Mutating an antibody against ribosomal protein uS9

The target is uS9, a protein of the small ribosomal subunit, from Streptococcus pyogenes. The site is a patch of helices with neighbouring loops and strands, and the binder is an antibody Fv. Every structure and outcome here is a computational prediction, with no experimental measurement behind it.

Target sequence: MAQAQYAGTGRRKNAVARVRLVPGTGKITVNKKDVEEYIPHADLRLIINQPFAVTSTEGSYDVFVNVVGGGYGGQSGAIRHGIARALLQVDPDFRDSLKRAGLLTRDARMVERKKPGLKKARKASQFSKR

Starting design: VH: EVQLVQSGAEVKKPGASVKVSCKASGYTYKTFTIHWVRQAPGQGLEWIGGIVNGYRFTFYRRKFQGRVTMTADTSTSTVYMELSSLRSEDTAVYYCARLQPVTKSLDYWGQGTLVTVSS VL: DVQVTQSPSSLSASVGDRVTITCRSSESHRNPRGKYFLSWYLHKPGKAPQLLIYEASTRASGVPDRFSGSGSGTDFTLTISSLQPEDFATYYCQQGKLTRTTFGQGTKVEIK

This is the structural model for those sequences.
């Protein structure tokens, strides 16, 4: 039986994630493994879940991800970006929340190289803000 | 189990600001969503907006855009609602409530905070 | 913008009466499995609102079975099968949409 699927590709650094959402209970499978097995870091799993939190769709979709490239951080960002783009296929009304949360751009932080913009020396951050 | 405890009553003059706190306890999740709802005397419930605590993501009813700010302190599991440029029609009991994310119902409510704006 | 209208705005009833309150939303919103984002609350002066019904027809924990919810699409009903003294209150329906929430104007149930 065919089910509705909503697809999105996300990118972050060298990672590319192909995301599919289907109606479900909130299960996330990454490269055929449960997300807790694939990404053991809880903080990175919170990054992945952000699009569902800001659109109030937690527990509504199962997520299937094929991700390549990068490390866990880049892959988590790519998955988040792919989920956000797939959610736009679910309902265009999610766009305002996803955009205001900054989840629709892949290069919000262009590889972090520009801190210094530059601040000097590449350090850091410092500071923050909003 | 889940409890929301709000700060005490406030009396303000027109033009001032008020900041009401809502401390959550009994949660097992790192993130949660709190909505703010008020009731002016003789009026119905009015939704103001909400905040997703762990992500500091806010959403406000258009009527309050520009006058309301919601913030969170994750170290104390406390969210805040600040309403500025107060007018007499802002006199109301202000409630915080937890949004159940799956059902979108408000299943746990704070006890309410009376804010009185009088000249 | 979602608009939510309740009917009636008020009613007078006696203990034991069957009470029906209706809620009409300008939009229909459901999760992918078809459950409506439509809830009912009881509110008494000096107390916090209390969730009665969620997903249009599911009774919240601890809520007596004399309360029931029904309806579909944009038209929903709260029924109290036999009104009790503690049920004299104002009732609100609530439509969820994305991160937003809209309450109906309320229905005051008063003692006759």
């Amino acid at each position: 039986m065919a089910q509705a699927q909503y697809a999105g590709t996300g990118r972050r650094k060298n990672a590319v994630a192909r995301v599919r959402l289907v109606p479900g209970t909130g299960k996330i499978t990454v490269n055929k493994k449960d997300v807790e097995e694939y990404i053991p870091h809880a903080d990175l799993r919170l990054i992945i879940n952000q699009p569902f939190a800001v659109t109030s769709t937690e527990g509504s979709y199962d997520v299937f991800v094929n991700v390549v490239g990068g490390g866990y951080g880049g892959q988590s960002g790519a998955i988040r970006h792919g989920i956000a783009r797939a959610l736009l296929q679910v309902d265009p009304d999610f766009r305002d929340s996803l955009k205001r949360a900054g989840l629709l751009t892949r290069d919000a932080r262009m590889v972090e190289r520009k801190k210094p913009g530059l601040k000097k020396a590449r350090k850091a951050s410092q500071f923050s803000k909003r | 189990e889940v409890q929301l405890v709000q700060s005490g009553a406030e009396v303000k003059k027109p033009g001032a600001s008020v900041k009401v706190s809502c401390k959550a306890s009994g949660y097992t999740y790192k993130t949660f969503t709190i909505h703010w709802v008020r009731q002016a005397p003789g009026q119905g419930l009015e939704w103001i907006g909400g905040i997703v605590n762990g992500y500091r993501f806010t959403f406000y009813r258009r009527k309050f855009q520009g006058r309301v700010t919601m913030t969170a302190d994750t170290s104390t599991s406390t969210v805040y609602m600040e309403l500025s440029s107060l007018r007499s029609e802002d006199t109301a009991v202000y409630y915080c409530a937890r949004l159940q994310p799956v059902t979108k119902s408000l299943d746990y409510w704070g006890q309410g905070t009376l804010v009185t704006v009088s000249s | 913008d979602v608009q939510v209208t309740q009917s009636p705005s008020s009613l007078s009833a006696s203990v034991g009466d069957r009470v029906t309150i209706t809620c009409r939303s300008s939009e229909s919103h459901r999760n992918p499995r078809g459950k409506y984002f439509l809830s009912w609350y009881l509110h008494k002066p000096g107390k916090a609102p209390q969730l009665l019904i969620y997903e249009a027809s599911t009774r919240a924990s601890g809520v007596p079975d004399r309360f029931s919810g029904s309806g579909s699409g944009t038209d929903f009903t709260l029924t109290i099968s036999s009104l009790q003294p503690e049920d004299f209150a104002t009732y609100y329906c609530q439509q969820g949409k994305l991160t937003r929430t809209t309450f109906g104007q309320g229905t005051k149930v008063e003692i006759k």

Antibody residues are labelled HC or LC, for heavy or light chain, and numbered sequentially along each chain. Residues without a chain label belong to the target. The starting design is the current lead until another beats it.

HC F57→D leaves the antibody's predicted hold on the target far looser. The phenylalanine, in CDR-H2, lies against V54, S97, R100 and A101, whereas the aspartate design has no reliable bound structure. A short, charged side chain probably cannot replace a ring on this partly hydrophobic surface, even with an arginine nearby.

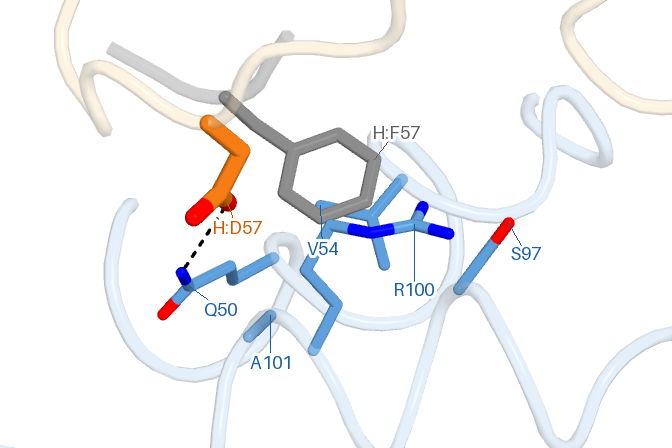
HC F57→D beside Q50, V54, S97, R100 and A101, with the old side chain gray, the new one orange and target residues blue. The close-ups each come from a single predicted structure, whose polar contacts are dashed; the discussion ignores those that don't recur across predictions.

My guess from the modelling is that HC Y55→N/F57→M greatly weakens binding. In the current lead, HC Y55, also in CDR-H2, hydrogen bonds to the L46 backbone and rests on Q50 and A53. With both rings gone, the antibody cannot be placed with confidence. Lost aromatic packing is a plausible cause, though the two effects cannot be separated.

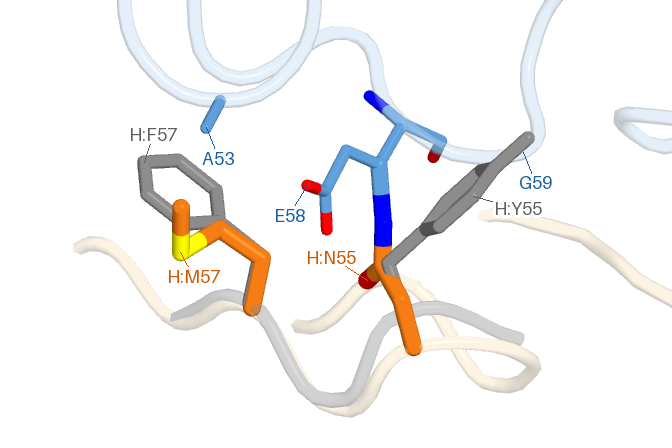
HC Y55→N/F57→M with A53, E58 and G59, the old binder overlaid on the new pose.

For LC N31→T, the predicted outcome is essentially no change in affinity. This CDR-L1 asparagine only grazes S60, and threonine makes no lasting contact, as suits a peripheral position. Elsewhere, HC K30 gains contact with L46 and HC K104 loses a hydrogen bond to S56.

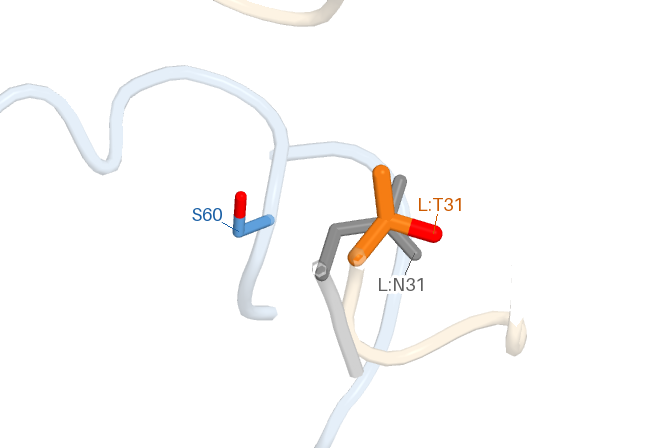
LC N31→T beside S60.

In the HC Y55→N/P101→R design, predicted recognition of the target is far poorer. The mutations remove the tyrosine along with a CDR-H3 proline that sits against E58. Arginine might seem a natural partner for that glutamate, but no dependable complex emerges. Both designs containing HC Y55→N fare badly, which casts suspicion on it without isolating it.

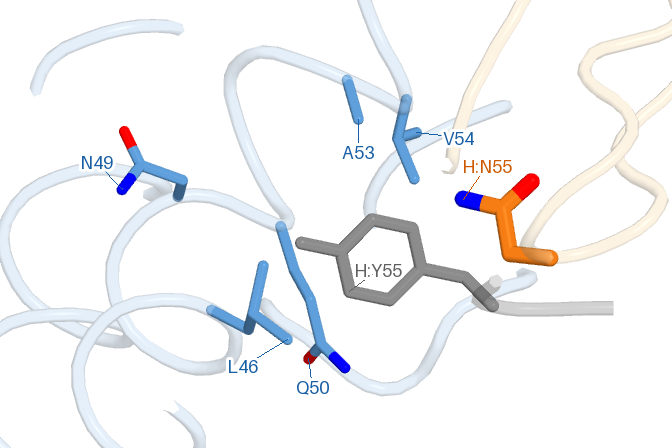
HC Y55→N with L46, N49, Q50, A53 and V54.

With HC V102→K, computed target engagement is comparable to the current lead's. The CDR-H3 valine brushes E58, while lysine settles against G59, and LC H29 picks up a contact with K129. The lysine forms no salt bridge with E58, which may be why its charge brings no advantage.

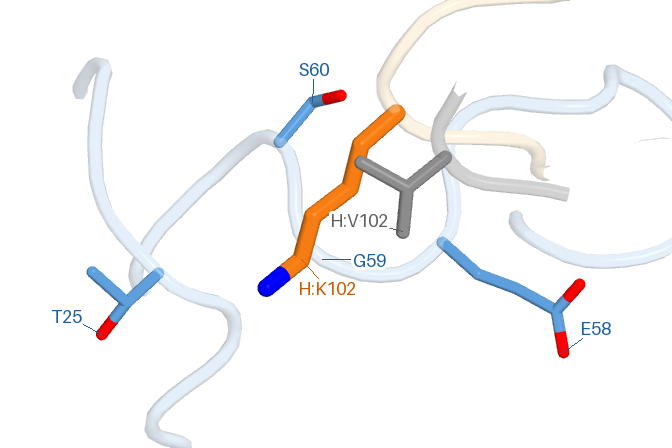
HC V102→K with T25, E58, G59 and S60.

For HC K104→Y, binding is expected to deteriorate sharply. This CDR-H3 lysine hydrogen bonds to both the backbone and the side chain of S56, and the tyrosine design yields no trustworthy pose. A bulky, rigid ring presumably cannot imitate an amino group on a flexible arm.

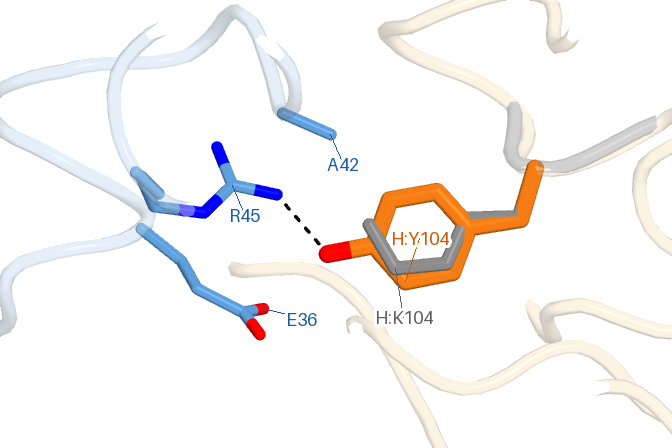
HC K104→Y with E36, A42 and R45, the old binder overlaid on the new pose.

HC F59→E leaves the predicted hold about as it was. The CDR-H2 phenylalanine hardly reaches R100. Glutamate forms a salt bridge with it but also approaches the negative D96, so attraction and repulsion may cancel. Meanwhile, LC T99 gains contact with V54 and HC P101 loses contact with E58. The starting design remains the current lead.

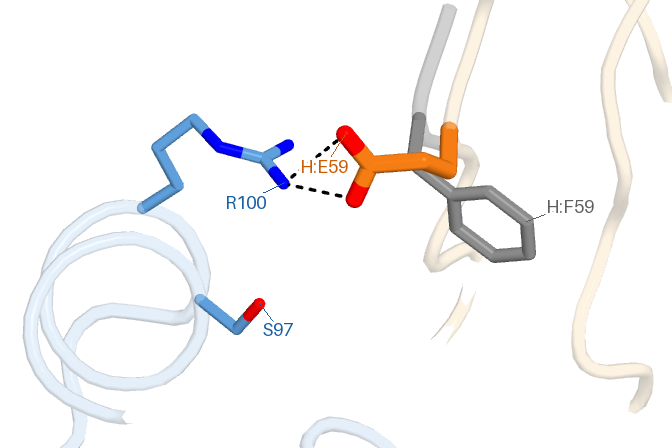
HC F59→E with S97 and R100.

My reading of the prediction is that HC T58→P/LC L98→G strengthens binding. HC T58, in CDR-H2, hydrogen bonds to R100 through its backbone, and proline preserves that bond. In CDR-L3, glycine gives up the leucine's packing against D93 and F94 and only skims T55 and S56. Both mutations alter backbone flexibility, which might help the loops settle, but the contacts do not explain the gain. Both are carried forward in the new lead.

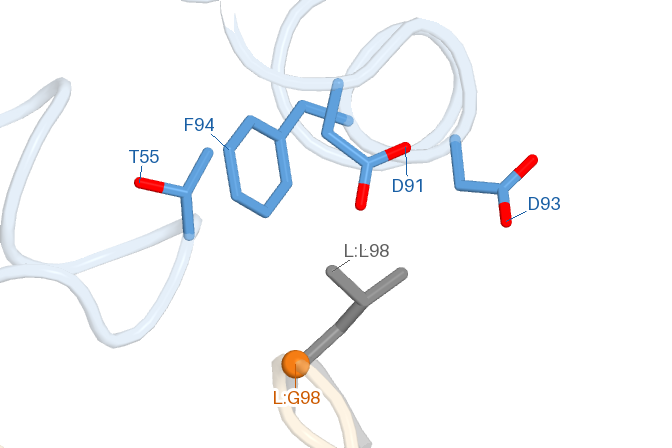
LC L98→G with T55, D91, D93 and F94.

For HC Y55→F, the prediction is little change in affinity. Removing the hydroxyl costs the hydrogen bond to the L46 backbone, but the ring lies against L46, Q50 and A53. HC Y29 gains contact with A42, and HC T31 with L46 and E58, while LC T99 loses its packing against T55. The ring appears to matter more than the hydroxyl, though the added contacts may compensate. Tyrosine stays.

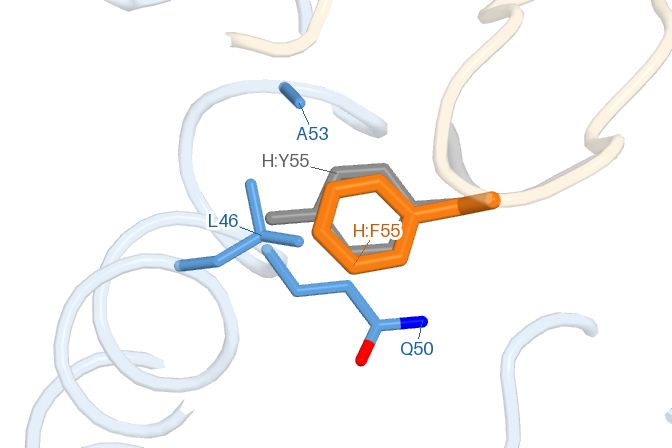
HC Y55→F with L46, Q50 and A53, the old binder overlaid on the new pose.

In the HC Y55→V design, modelled recognition is far poorer. No convincing bound arrangement remains once the tyrosine that meets L46, Q50 and A53 is replaced. Since phenylalanine is tolerated, hydrophobicity alone seems insufficient: a short, branched valine probably lacks the reach and broad face of a ring.

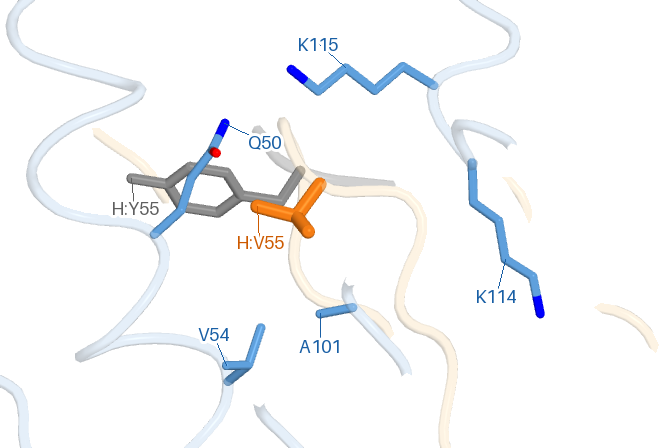
HC Y55→V with Q50, V54, A101, K114 and K115, the old binder overlaid on the new pose.

With HC Y29→S/LC G98→L, predicted engagement roughly matches the current lead's. Neither residue at HC 29, in CDR-H1, holds a steady contact. The restored leucine returns to D93 and F94, LC R33 gains a hydrogen bond to the G24 backbone, and HC V102 loses contact with G59. This suggests that LC G98 is not essential to the earlier gain, although the second mutation clouds the comparison. Neither is kept.

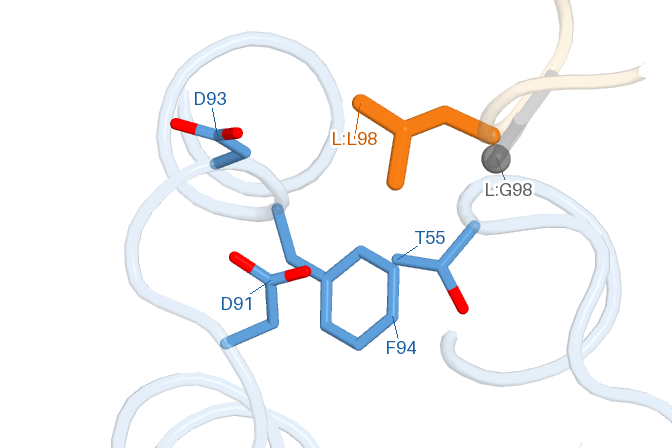
LC G98→L with T55, D91, D93 and F94.

For HC G54→Y, binding is predicted to improve greatly. The CDR-H2 glycine has no stable contact, whereas tyrosine lays its ring against L46. Next door, HC Y55 gains a hydrogen bond to N49, and LC R33 gains one to the G24 backbone. Covering a hydrophobic leucine probably helps directly and may also steady the neighbouring ring. This design becomes the current lead.

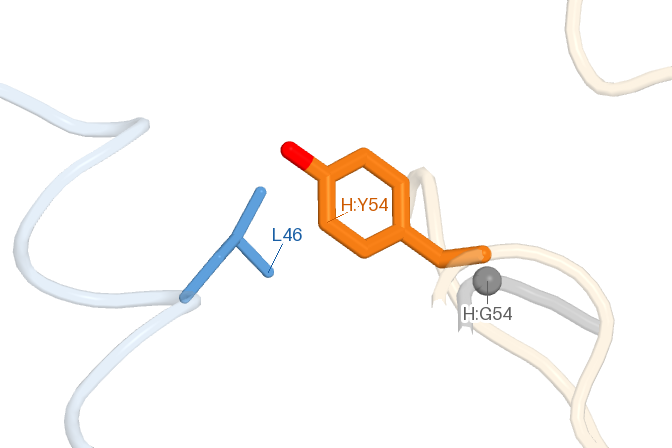
HC G54→Y beside L46.

HC K30→P leaves the modelled hold slightly tighter. The CDR-H1 lysine makes only glancing contact with L46, while proline nestles against it. A compact, nonpolar ring plausibly suits that leucine better than a long, charged chain does. The mutation joins the current lead.

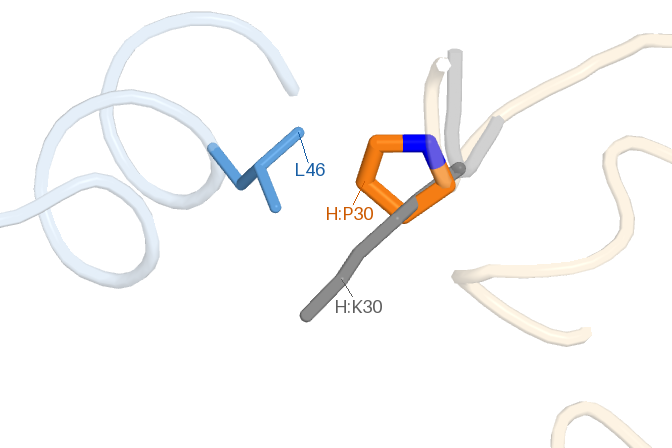
HC K30→P beside L46.

I expect from the modelling that LC T99→I leaves binding about unchanged. The CDR-L3 threonine lightly touches V54, T55 and S56, and isoleucine sits more fully against the last two. However, HC Y55 loses its hydrogen bond to N49, and HC K104 trades one to S56 for packing. The gains and losses may offset each other, and threonine stays.

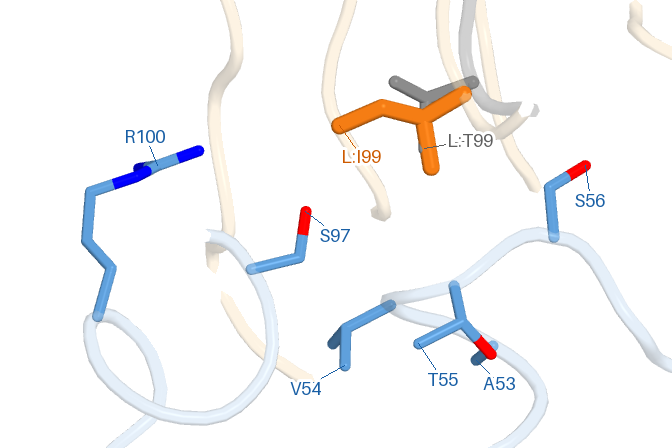
LC T99→I with A53, V54, T55, S56, S97 and R100.

For HC P58→Q, the computed outcome is no appreciable change in affinity. Glutamine keeps the backbone hydrogen bond to R100. HC R56 now touches K114, but also brings its positive charge close to that lysine and to R122. Proline's rigidity is apparently not required here, though the current lead retains it.

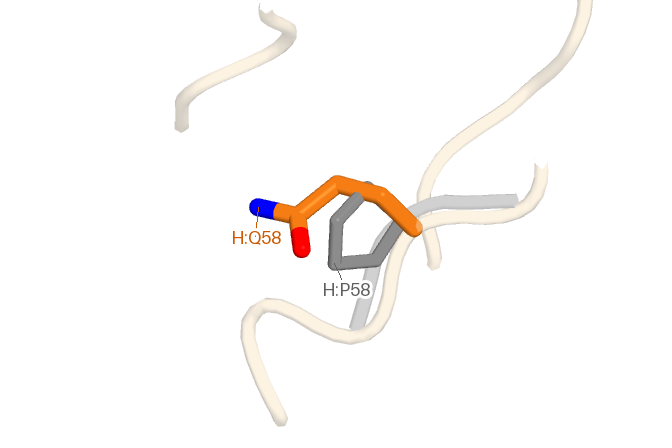
HC P58→Q, the old binder overlaid on the new pose, with no target residue close enough to draw.

In the LC R100→K design, predicted recognition is intact. Neither side chain at this CDR-L3 position makes a persistent contact with the target, and the swap preserves the charge, so there is probably little to disturb. The current lead is unchanged.

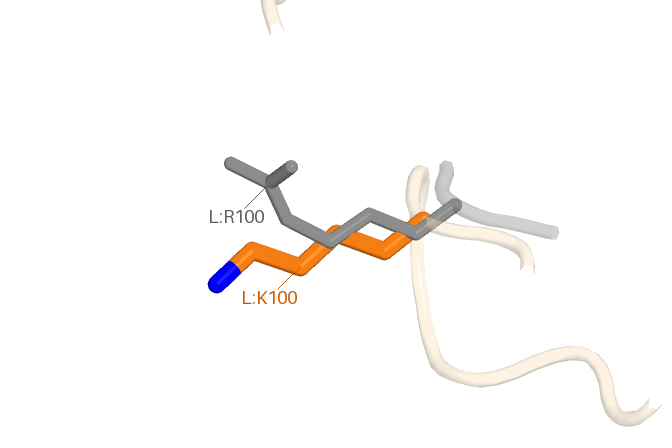
LC R100→K, with no target residue close enough to draw.

With LC P32→M, predicted engagement is reduced. The CDR-L1 proline fits against P23, S60 and Y61. Methionine keeps P23 and Y61, loses S60 and extends to A4, Y6 and V22. LC K97 also gains a salt bridge with D93, while HC Y55 loses its packing against L46. The longer reach may come at the cost of the loop shape and snug fit that proline provides, and the mutation is dropped.

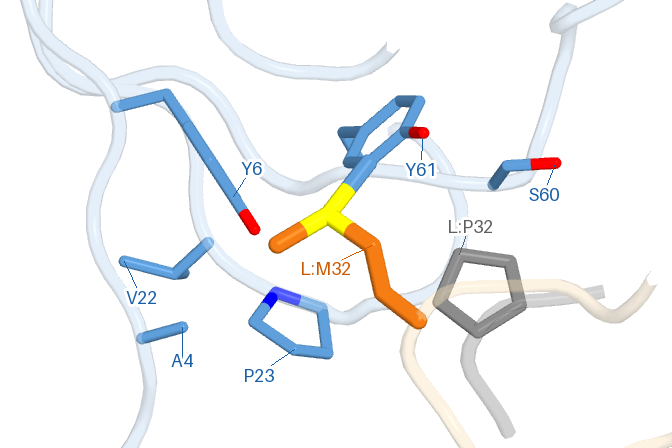
LC P32→M with A4, Y6, V22, P23, S60 and Y61.

For HC P30→L/P58→I, binding is expected to deteriorate. Leucine still meets L46 and isoleucine keeps the backbone bond to R100, so the local contacts do not explain the decline. Elsewhere, LC R33 gains packing against G24 and T25, but HC V52 loses contact with A53 and HC Y55 loses its bond to N49. CDR-H2 may sit less well, though neither mutation can be blamed alone.

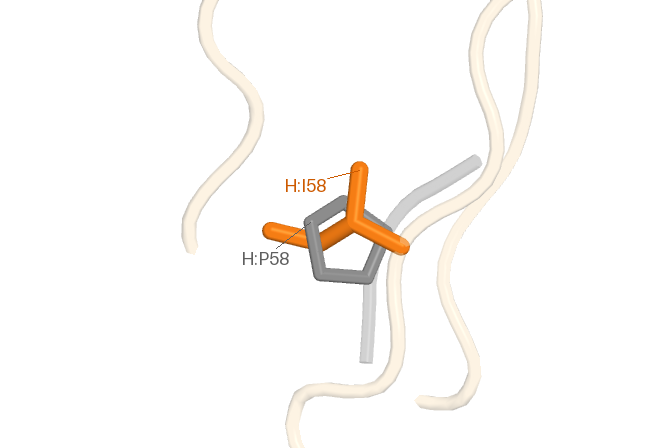
HC P58→I, the old binder overlaid on the new pose, with no target residue close enough to draw.

The best design overall carries HC K30→P/G54→Y/T58→P and LC L98→G. It is predicted to bind far better than the start, and its interface is modelled with confidence.

Final design: VH: EVQLVQSGAEVKKPGASVKVSCKASGYTYPTFTIHWVRQAPGQGLEWIGGIVNYYRFPFYRRKFQGRVTMTADTSTSTVYMELSSLRSEDTAVYYCARLQPVTKSLDYWGQGTLVTVSS VL: DVQVTQSPSSLSASVGDRVTITCRSSESHRNPRGKYFLSWYLHKPGKAPQLLIYEASTRASGVPDRFSGSGSGTDFTLTISSLQPEDFATYYCQQGKGTRTTFGQGTKVEIK

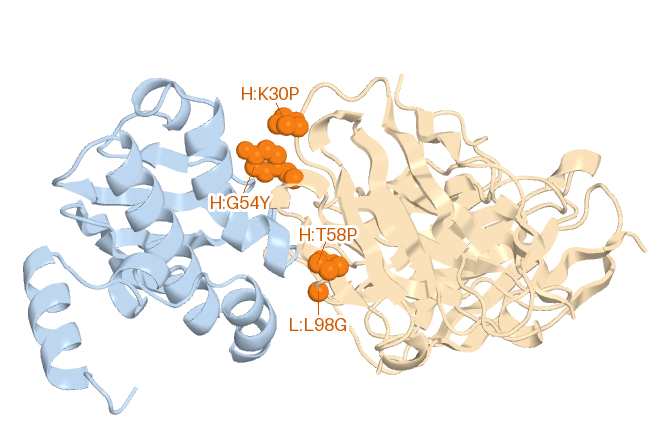
The whole final complex, with the target pale blue, the binder pale orange and the side chains that differ from the start as orange spheres.

Against this target, the predictions favor an aromatic CDR-H2: HC Y54 on L46, tyrosine or phenylalanine at HC 55 across L46, Q50 and A53, and HC F57 against V54, S97, R100 and A101. Around that core, they favor HC K104 for its hydrogen bonds to S56, a compact proline at LC 32 against P23, S60 and Y61, and, more mildly, proline at HC 30 beside L46. HC 58 binds R100 through its backbone, with proline and glutamine serving about equally well.

The predictions argue against small or charged replacements for the rings at HC 55 and HC 57, tyrosine at HC 104, methionine at LC 32, and swapping the prolines at HC 30 and HC 58 together for larger aliphatic residues. An added salt bridge or extra packing at the margins brings little in these designs, while covering L46 with a ring gives the largest predicted gain.